The target is a Fido domain-containing protein from Methanoregula sp. Its binding site is a largely helical surface flanked by loops, with exposed hydrophobic side chains among polar and charged ones.

Target sequence: MGTPHAGYAAEDPPCAINSGFMSCRCVPVQAAWGGAVMQDVSLELIVNIHRNVLADSQADLRIVSEGNLHQLVFQANLTDNPFSRAALVFWSLCAYPAFREGNRRTAHRLAEKILDSAGCRVDLPCPDVRALVQGIDAFTVEPEDVERAFRRSASLVS

The starting binder is a 65-residue miniprotein with two helices and a short tail: MLDPSIERIFAIIFYELYERFKDLKRRRNGAKAAKYKKLYKSVLEFFKKYKKPFREEFKRDIREW

Folding the sequences together gives this model.
Amino acid sequence: MGTPHAGYAAEDPPCAINSGFMSCRCVPVQAAWGGAVMQDVSLELIVNIHRNVLADSQADLRIVSEGNLHQLVFQANLTDNPFSRAALVFWSLCAYPAFREGNRRTAHRLAEKILDSAGCRVDLPCPDVRALVQGIDAFTVEPEDVERAFRRSASLVS
Amino acid sequence: MLDPSIERIFAIIFYELYERFKDLKRRRNGAKAAKYKKLYKSVLEFFKKYKKPFREEFKRDIREW
Repeated sequence: MGTPHAGYAAEDPPCAINSGFMSCRCVPVQAAWGGAVMQDVSLELIVNIHRNVLADSQADLRIVSEGNLHQLVFQANLTDNPFSRAALVFWSLCAYPAFREGNRRTAHRLAEKILDSAGCRVDLPCPDVRALVQGIDAFTVEPEDVERAFRRSASLVS
Repeated sequence: MLDPSIERIFAIIFYELYERFKDLKRRRNGAKAAKYKKLYKSVLEFFKKYKKPFREEFKRDIREW
């Protein structure tokens, strides 16, 4: 009978974020007590993020499609998976803009906020973000493609 | 530019469907919540088809980043 596995390998499971697994829990064992419960995406959150990304400019803050905002809220909150949610909000604001200006910055910041609330960060280089946006504009990139890109680029926030 | 009245109607529909869906989920009425989710998906498909012809005009006015 061989030597049993060392207990080291049986400690806390790693956060699955860097392994590409579909996990909405990128929390250390300690944070599991902190109630990092993923909050629903609200219309107020989206509008506040939009205002913030345009705060330093004489930008046009108009909402040109309330329908796009309300469907985004509903669709985003149909999943508890932070990568699916982040990818969906990013895709949706790029594919179906709701604001006169700042849709792409809002989409990116909102996706970052969702992932940060789950203990994750996505660091996509600017060329990769541009490629995603171009593909979304052409309807050749789907929400699942955005999710894969986010998962490949994700890291734990310690 | 899209008709603002139609945009308002869709906004109200999505808002009400979502509020009702949330209430049913909170009350653990999963069967009825699933019906509202299905209705939402149907309305969403209709909304996407409605918006598609106007998408180019929309994107012309969008300032990028």

All structures and outcomes here are computed predictions, not measurements. Each variant is made from the best design so far and compared with it.

The binder's Tyr40, in its second helix, lies against the target's Gln71, Phe74, Gln75 and Leu78 and hydrogen-bonds to both glutamines. What happens with tryptophan in place of Tyr40? The modelled interface deteriorates, and the binder has no reliable placement. The double ring may be too bulky for this spot, and tyrosine stays.

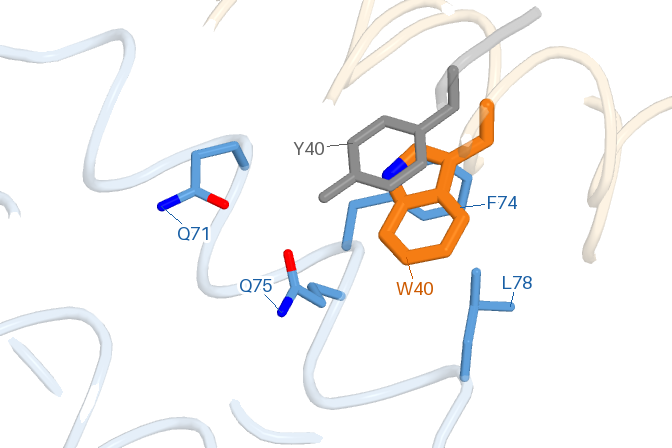
Tryptophan (orange) in place of Tyr40 (gray), with the target's Gln71, Phe74, Gln75 and Leu78 in blue. These views use one predicted model apiece and draw its polar contacts as dashes; a bond that most other predictions lack is treated as absent in the text.

Tyr36, on the same binder helix, makes no consistent contact with the target. What does arginine in place of Tyr36 do? Computed binding goes down sharply, and the model cannot settle on a pose. No lost contact explains this, though the ring may support the binder's own fold. The change is dropped.

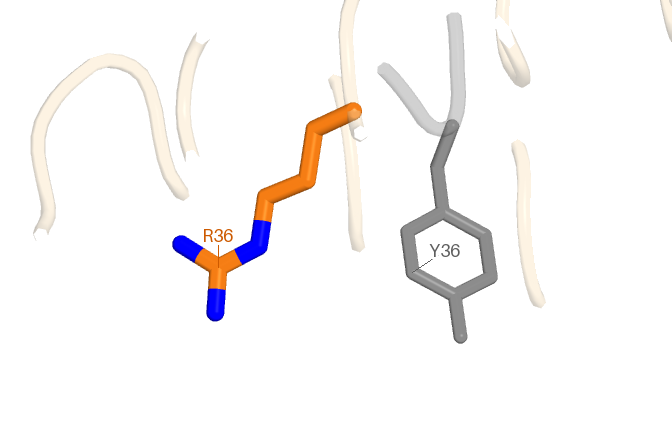
Arginine in place of Tyr36, overlaid on the earlier pose, with no target residue close enough to draw.

In the binder's first helix, Ala11 rests against the target's Glu66. How does glutamate in place of Ala11 fare? It is predicted to weaken binding greatly, leaving the pose uncertain. A longer side chain probably crowds this close approach and brings two negative charges together. Alanine remains.

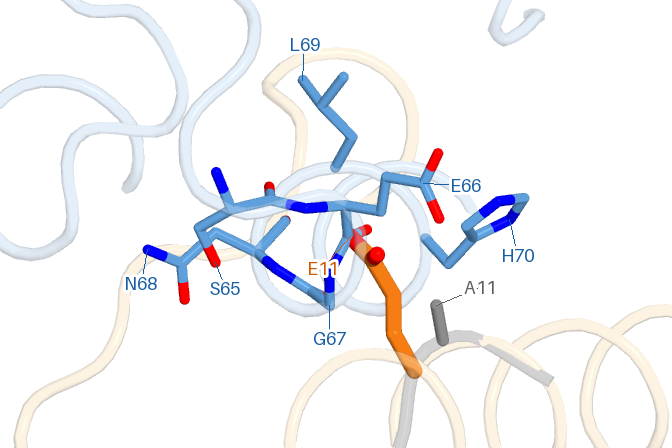
Glutamate in place of Ala11, overlaid on the earlier pose, beside target residues Ser65 to His70.

The binder's Lys48, in the second helix, leans on the target's Tyr96. What follows from serine in place of Lys48? The modelled interface deteriorates, with no dependable pose. Lysine's long carbon chain can cover an aromatic ring that serine is probably too short to reach, so lysine stays.

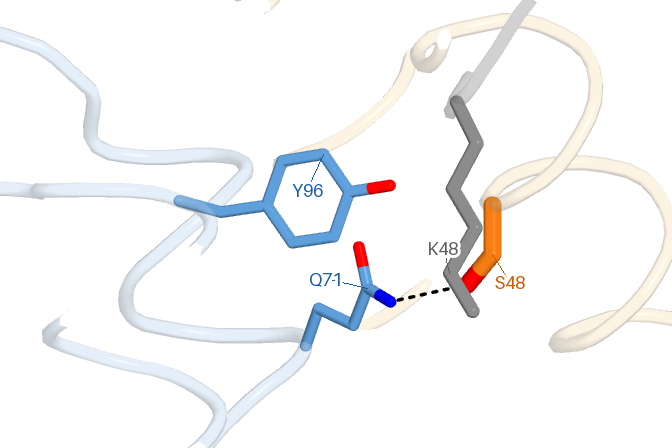
Serine in place of Lys48, near the target's Gln71 and Tyr96.

The binder's Glu7 hydrogen-bonds to the target's Ser65 and Gly67 backbone, Phe14 touches the target's Gly67, His70 and Gln71, and Phe58 touches its Val64 and Pro97. What about alanine in place of Glu7, tyrosine in place of Phe14 and lysine in place of Phe58? Computed binding falls steeply, and no clear pose emerges. Removing a hydrogen-bond acceptor or putting charge on a hydrophobic patch could each hurt, but the effects cannot be separated. None is kept.

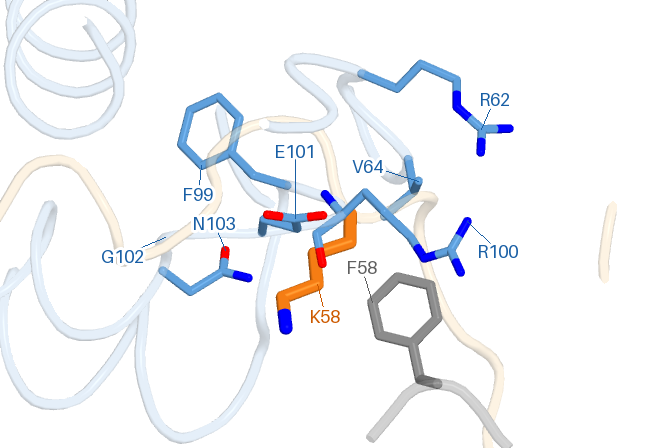
Lysine in place of Phe58, overlaid on the earlier pose, near the target's Val64 and Phe99 to Asn103.

Leu44, in the binder's second helix, sits against the target's Gln71. What is the effect of phenylalanine in place of Leu44? The modelled interface improves, making this the best design so far. The ring still meets Gln71, while the binder's Tyr40 shifts its hydrogen bond from that residue's backbone to its side chain. A flat ring may cover the glutamine better than leucine does.

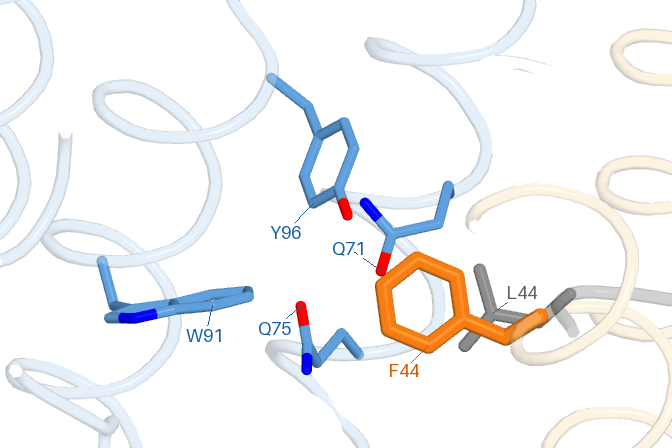
Phenylalanine in place of Leu44, with the target's Gln71, Gln75, Trp91 and Tyr96.

Farther along that helix, Arg55 hydrogen-bonds to the backbone of the target's Ala95 and touches its Phe139. Where does valine in place of Arg55 lead? Computed binding is essentially unchanged. Valine meets the target's Tyr96, and the binder's Phe44 reaches the target's Trp91, so new packing may offset the lost contacts. With no clear gain, arginine stays.

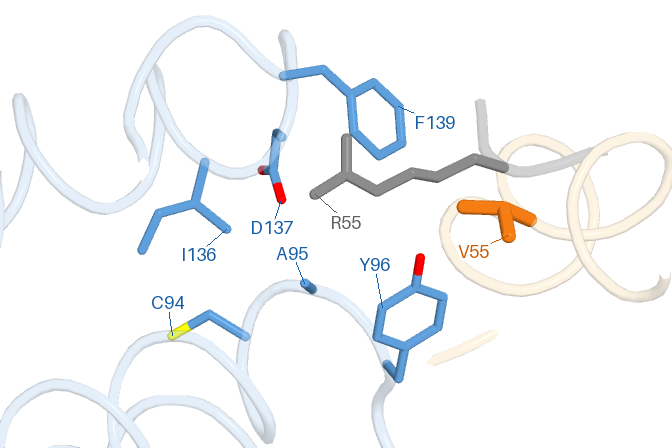
Valine in place of Arg55, near the target's Ala95, Tyr96, Asp137 and Phe139.

The binder's Ala11 adjoins the target's Glu66, Arg55 reaches its Ala95 and Phe139, and Phe58 covers its Val64 and Pro97. What comes of isoleucine in place of Ala11, tyrosine in place of Arg55 and tyrosine in place of Phe58? The modelled interface deteriorates badly and the placement becomes unreliable. Crowding at position 11 is plausible, though any of the three could be responsible. All are discarded.

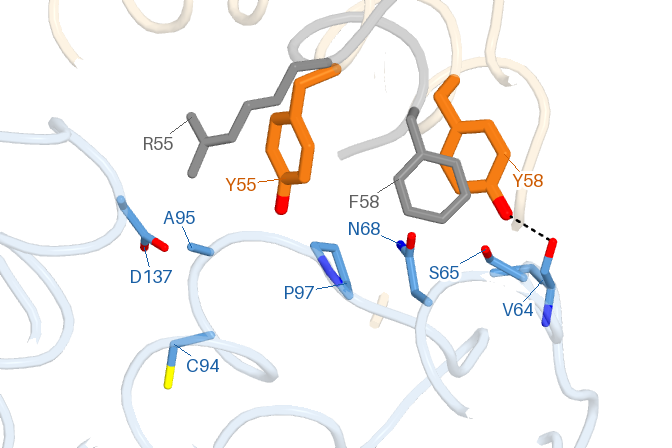
Tyrosines in place of Arg55 and Phe58, near the target's Val64, Ala95, Pro97 and Asp137.

The binder's Phe44 lies on the target's Gln71. How does methionine in place of Phe44 compare? It is predicted to weaken binding greatly, and the model finds no convincing pose. Methionine is hydrophobic too, but its flexible, unbranched chain may give less support than leucine or phenylalanine. The ring stays.

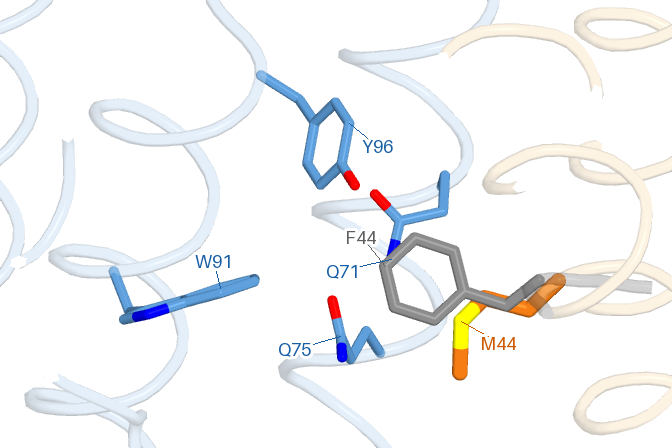
Methionine in place of Phe44, with the target's Gln71, Gln75, Trp91 and Tyr96.

Along the binder's second helix, Phe44 touches the target's Gln71, Phe47 touches its Gly67 and Asn68, and Asp61 makes a backbone hydrogen bond to its Arg100. What happens with valine in place of Phe44, aspartate in place of Phe47 and threonine in place of Asp61? Computed binding drops a long way, with the pose unresolved. Losing two rings probably strips away much of the packing, though no single change can be blamed. None carries forward.

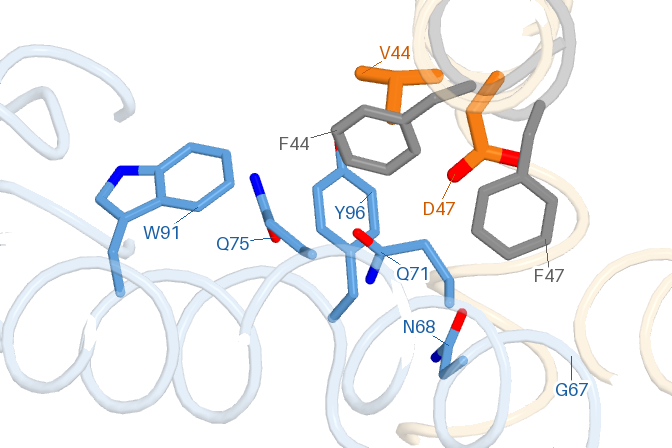
Valine in place of Phe44 and aspartate in place of Phe47, overlaid on the earlier pose, near the target's Gly67, Asn68 and Gln71.

The binder's Tyr40 now hydrogen-bonds to the target's Gln71 and contacts its Phe74, Gln75 and Leu78. What does glutamine in place of Tyr40 do? The modelled interface deteriorates severely, leaving no trustworthy pose. Glutamine can hydrogen-bond but offers no ring, and since tryptophan also fares poorly, a single ring seems to suit this space. Tyrosine is retained.

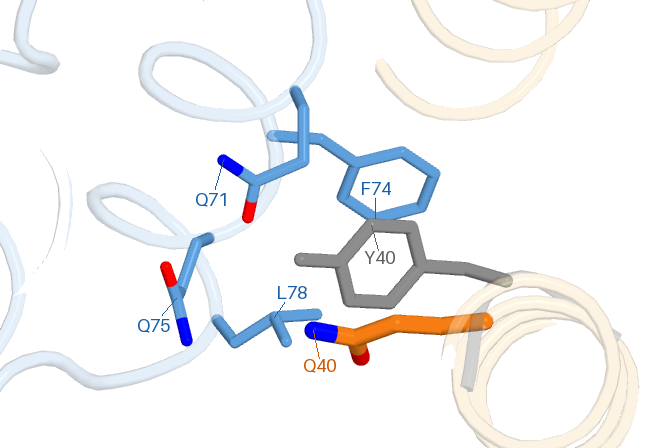
Glutamine in place of Tyr40, overlaid on the earlier pose, with the target's Gln71, Phe74, Gln75 and Leu78.

The binder's Tyr15, Lys37 and Phe44 touch the target's His70, Leu78 and Gln71, respectively. What about alanine in place of Tyr15, arginine in place of Lys37 and leucine in place of Phe44? Computed binding goes down, although each position keeps its partner. The return to leucine undoes an earlier gain and may account for some of the loss, but the other two changes are not tested alone. The set is dropped.

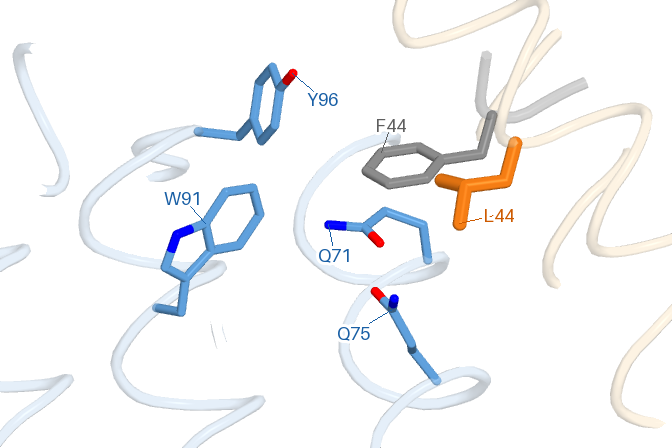
Leucine in place of Phe44, with the target's Gln71, Gln75, Trp91 and Tyr96.

On the binder's first helix, Ala11 meets the target's Glu66, Phe21 covers its Phe74 and Leu78, and Lys25 grazes its Asn77. What follows from lysine in place of Ala11, alanine in place of Phe21 and phenylalanine in place of Lys25? Together they are predicted to weaken binding sharply, and the placement is in doubt. Lysine could pair with Glu66 in principle, but its bulk or the missing ring at position 21 may outweigh that. None is adopted.

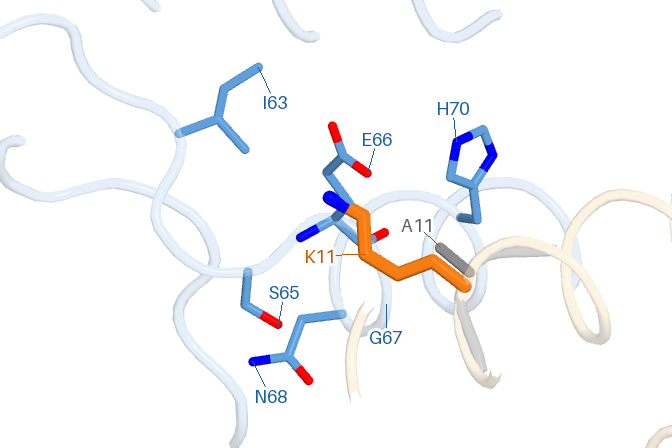
Lysine in place of Ala11, overlaid on the earlier pose, near the target's Ser65, Glu66, Gly67 and His70.

At the end of the binder's second helix, Asp61 makes a backbone hydrogen bond to the target's Arg100. How does glutamate in place of Asp61 fare? The modelled interface improves greatly, and this becomes the best design so far. That bond persists, the binder's Glu64 gains one to the target's Asn103, and its Phe21 loses touch with the target's Leu78. Glutamate favors helices more than aspartate does and may position the tail better, but the contacts alone hardly explain so large a gain.

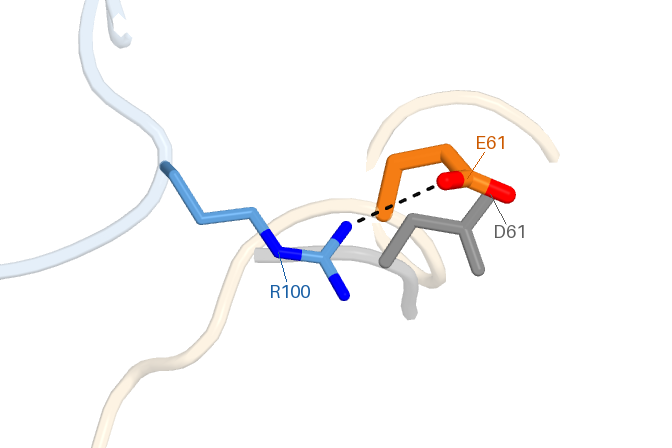
Glutamate in place of Asp61, beside the target's Arg100.

Ile62, in the binder's tail, rests on the target's Pro97. What is the effect of aspartate in place of Ile62? Computed binding goes down steeply. Aspartate hydrogen-bonds to the target's Asn103, but the proline contact disappears, as does a salt bridge from the binder's Arg55 to the target's Asp137. One new bond probably cannot repay putting a charge where a hydrophobic group sat. Isoleucine stays.

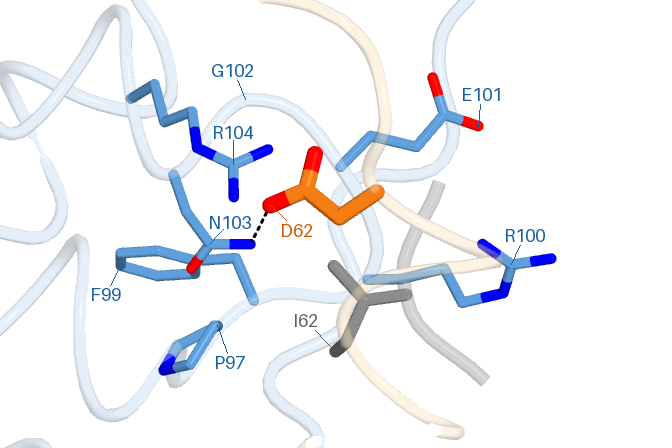
Aspartate in place of Ile62, near the target's Pro97 and Phe99 to Arg104.

Lys51, in the binder's second helix, hydrogen-bonds to the target's Ser65 and Asn68. What does leucine in place of Lys51 bring? The modelled interface deteriorates markedly. Leucine reaches the target's Tyr96 but can make neither hydrogen bond, and the binder's Arg55 loses its salt bridge. The two polar partners appear to need a donor, so lysine remains.

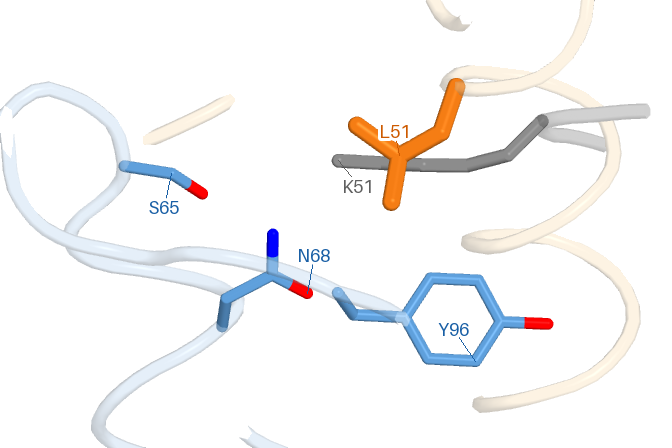
Leucine in place of Lys51, with the target's Ser65, Asn68 and Tyr96.

The binder's Glu7 hydrogen-bonds to the target's Ser65 and Gly67, Phe21 touches its Phe74, and Tyr40 bonds to its Gln71 and Gln75 while covering Phe74 and Leu78. What comes of aspartate in place of Glu7, tyrosine in place of Phe21 and phenylalanine in place of Tyr40? The combination is predicted to strengthen binding and becomes the best design so far. The binder's Asp7 adds a hydrogen bond to the target's Glu66 backbone, Tyr21 reaches the target's Leu78, and Phe40 touches the same four residues without hydrogen bonds. The credit cannot be divided, but the hydroxyl at position 40 seems dispensable here.

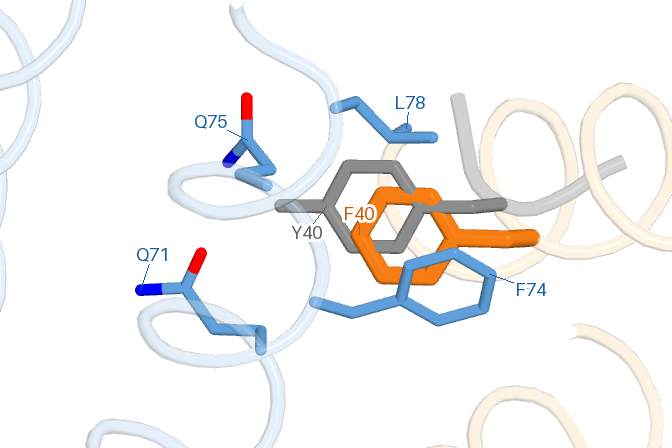
Phenylalanine in place of Tyr40, with the target's Gln71, Phe74, Gln75 and Leu78.

The binder's Ile62 now only brushes the target's Val64, Pro97, Phe99, Arg100 and Asn103. What happens with tyrosine in place of Ile62? Computed binding goes down, even though the ring settles against Pro97. The contacts do not explain the loss. Taken with the aspartate result, it suggests a preference for a compact nonpolar side chain, and isoleucine is kept.

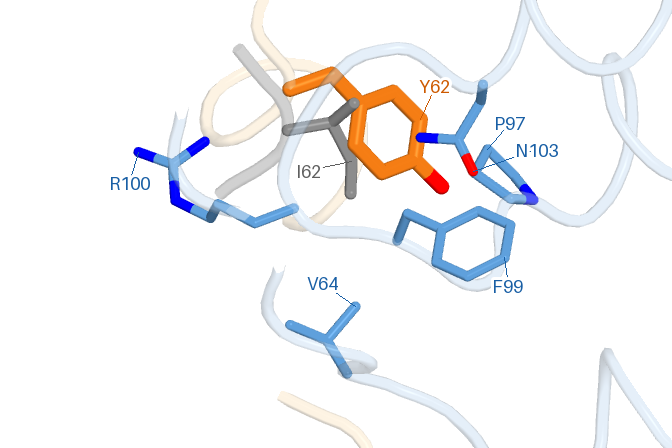
Tyrosine in place of Ile62, among the target's Val64, Pro97, Phe99, Arg100 and Asn103.

Phe58, late in the binder's second helix, covers the target's Val64 and Pro97. How does methionine in place of Phe58 compare? The modelled interface deteriorates. Methionine only skims Val64 and loses Pro97, which suggests that a broad ring is needed to span both. Phenylalanine stays.

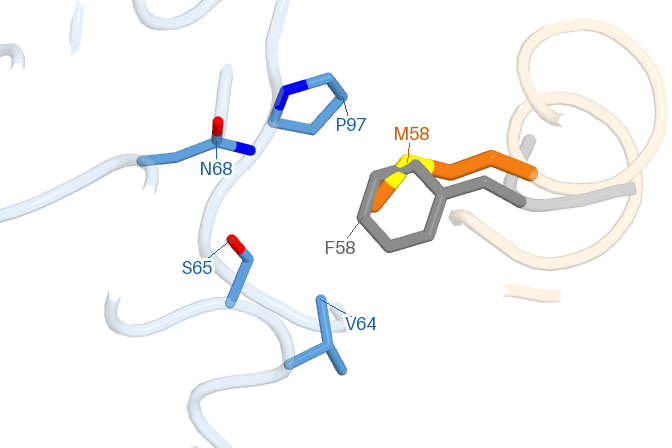
Methionine in place of Phe58, with the target's Val64, Ser65, Asn68 and Pro97.

The best design overall carries Asp7, Tyr21, Phe40, Phe44 and Glu61. Its interface is confidently modelled, and its predicted binding is far stronger than that of the starting design.

Final sequence: MLDPSIDRIFAIIFYELYERYKDLKRRRNGAKAAKYKKLFKSVFEFFKKYKKPFREEFKREIREW

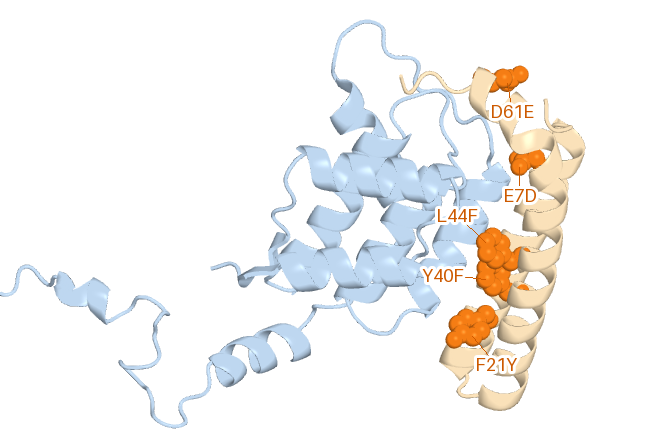
The final complex, with the target pale blue, the binder pale orange and the changed side chains as orange spheres.

For this target, the predictions favor a row of aromatic rings along the helix running from its Gly67 to Leu78. Binder positions 14, 15, 18, 21, 40, 44 and 47 supply them, with the clearest evidence for single rings at 40 and 44. They also favor phenylalanine at binder position 58 over the target's Val64 and Pro97, a long side chain at 48 against its Tyr96, and lysine at 51 to bond with its Ser65 and Asn68. At the binder's ends, the preferred design has aspartate at 7, glutamate at 61 and isoleucine at 62, while position 55 tolerates valine as well as arginine.

The predictions argue against enlarging the binder's Ala11, trading its interface rings for flexible or polar chains, oversizing position 40, or putting an acid or a large ring at 62. They also favor keeping the binder's Tyr36, a reminder that a residue can matter without steadily touching the target.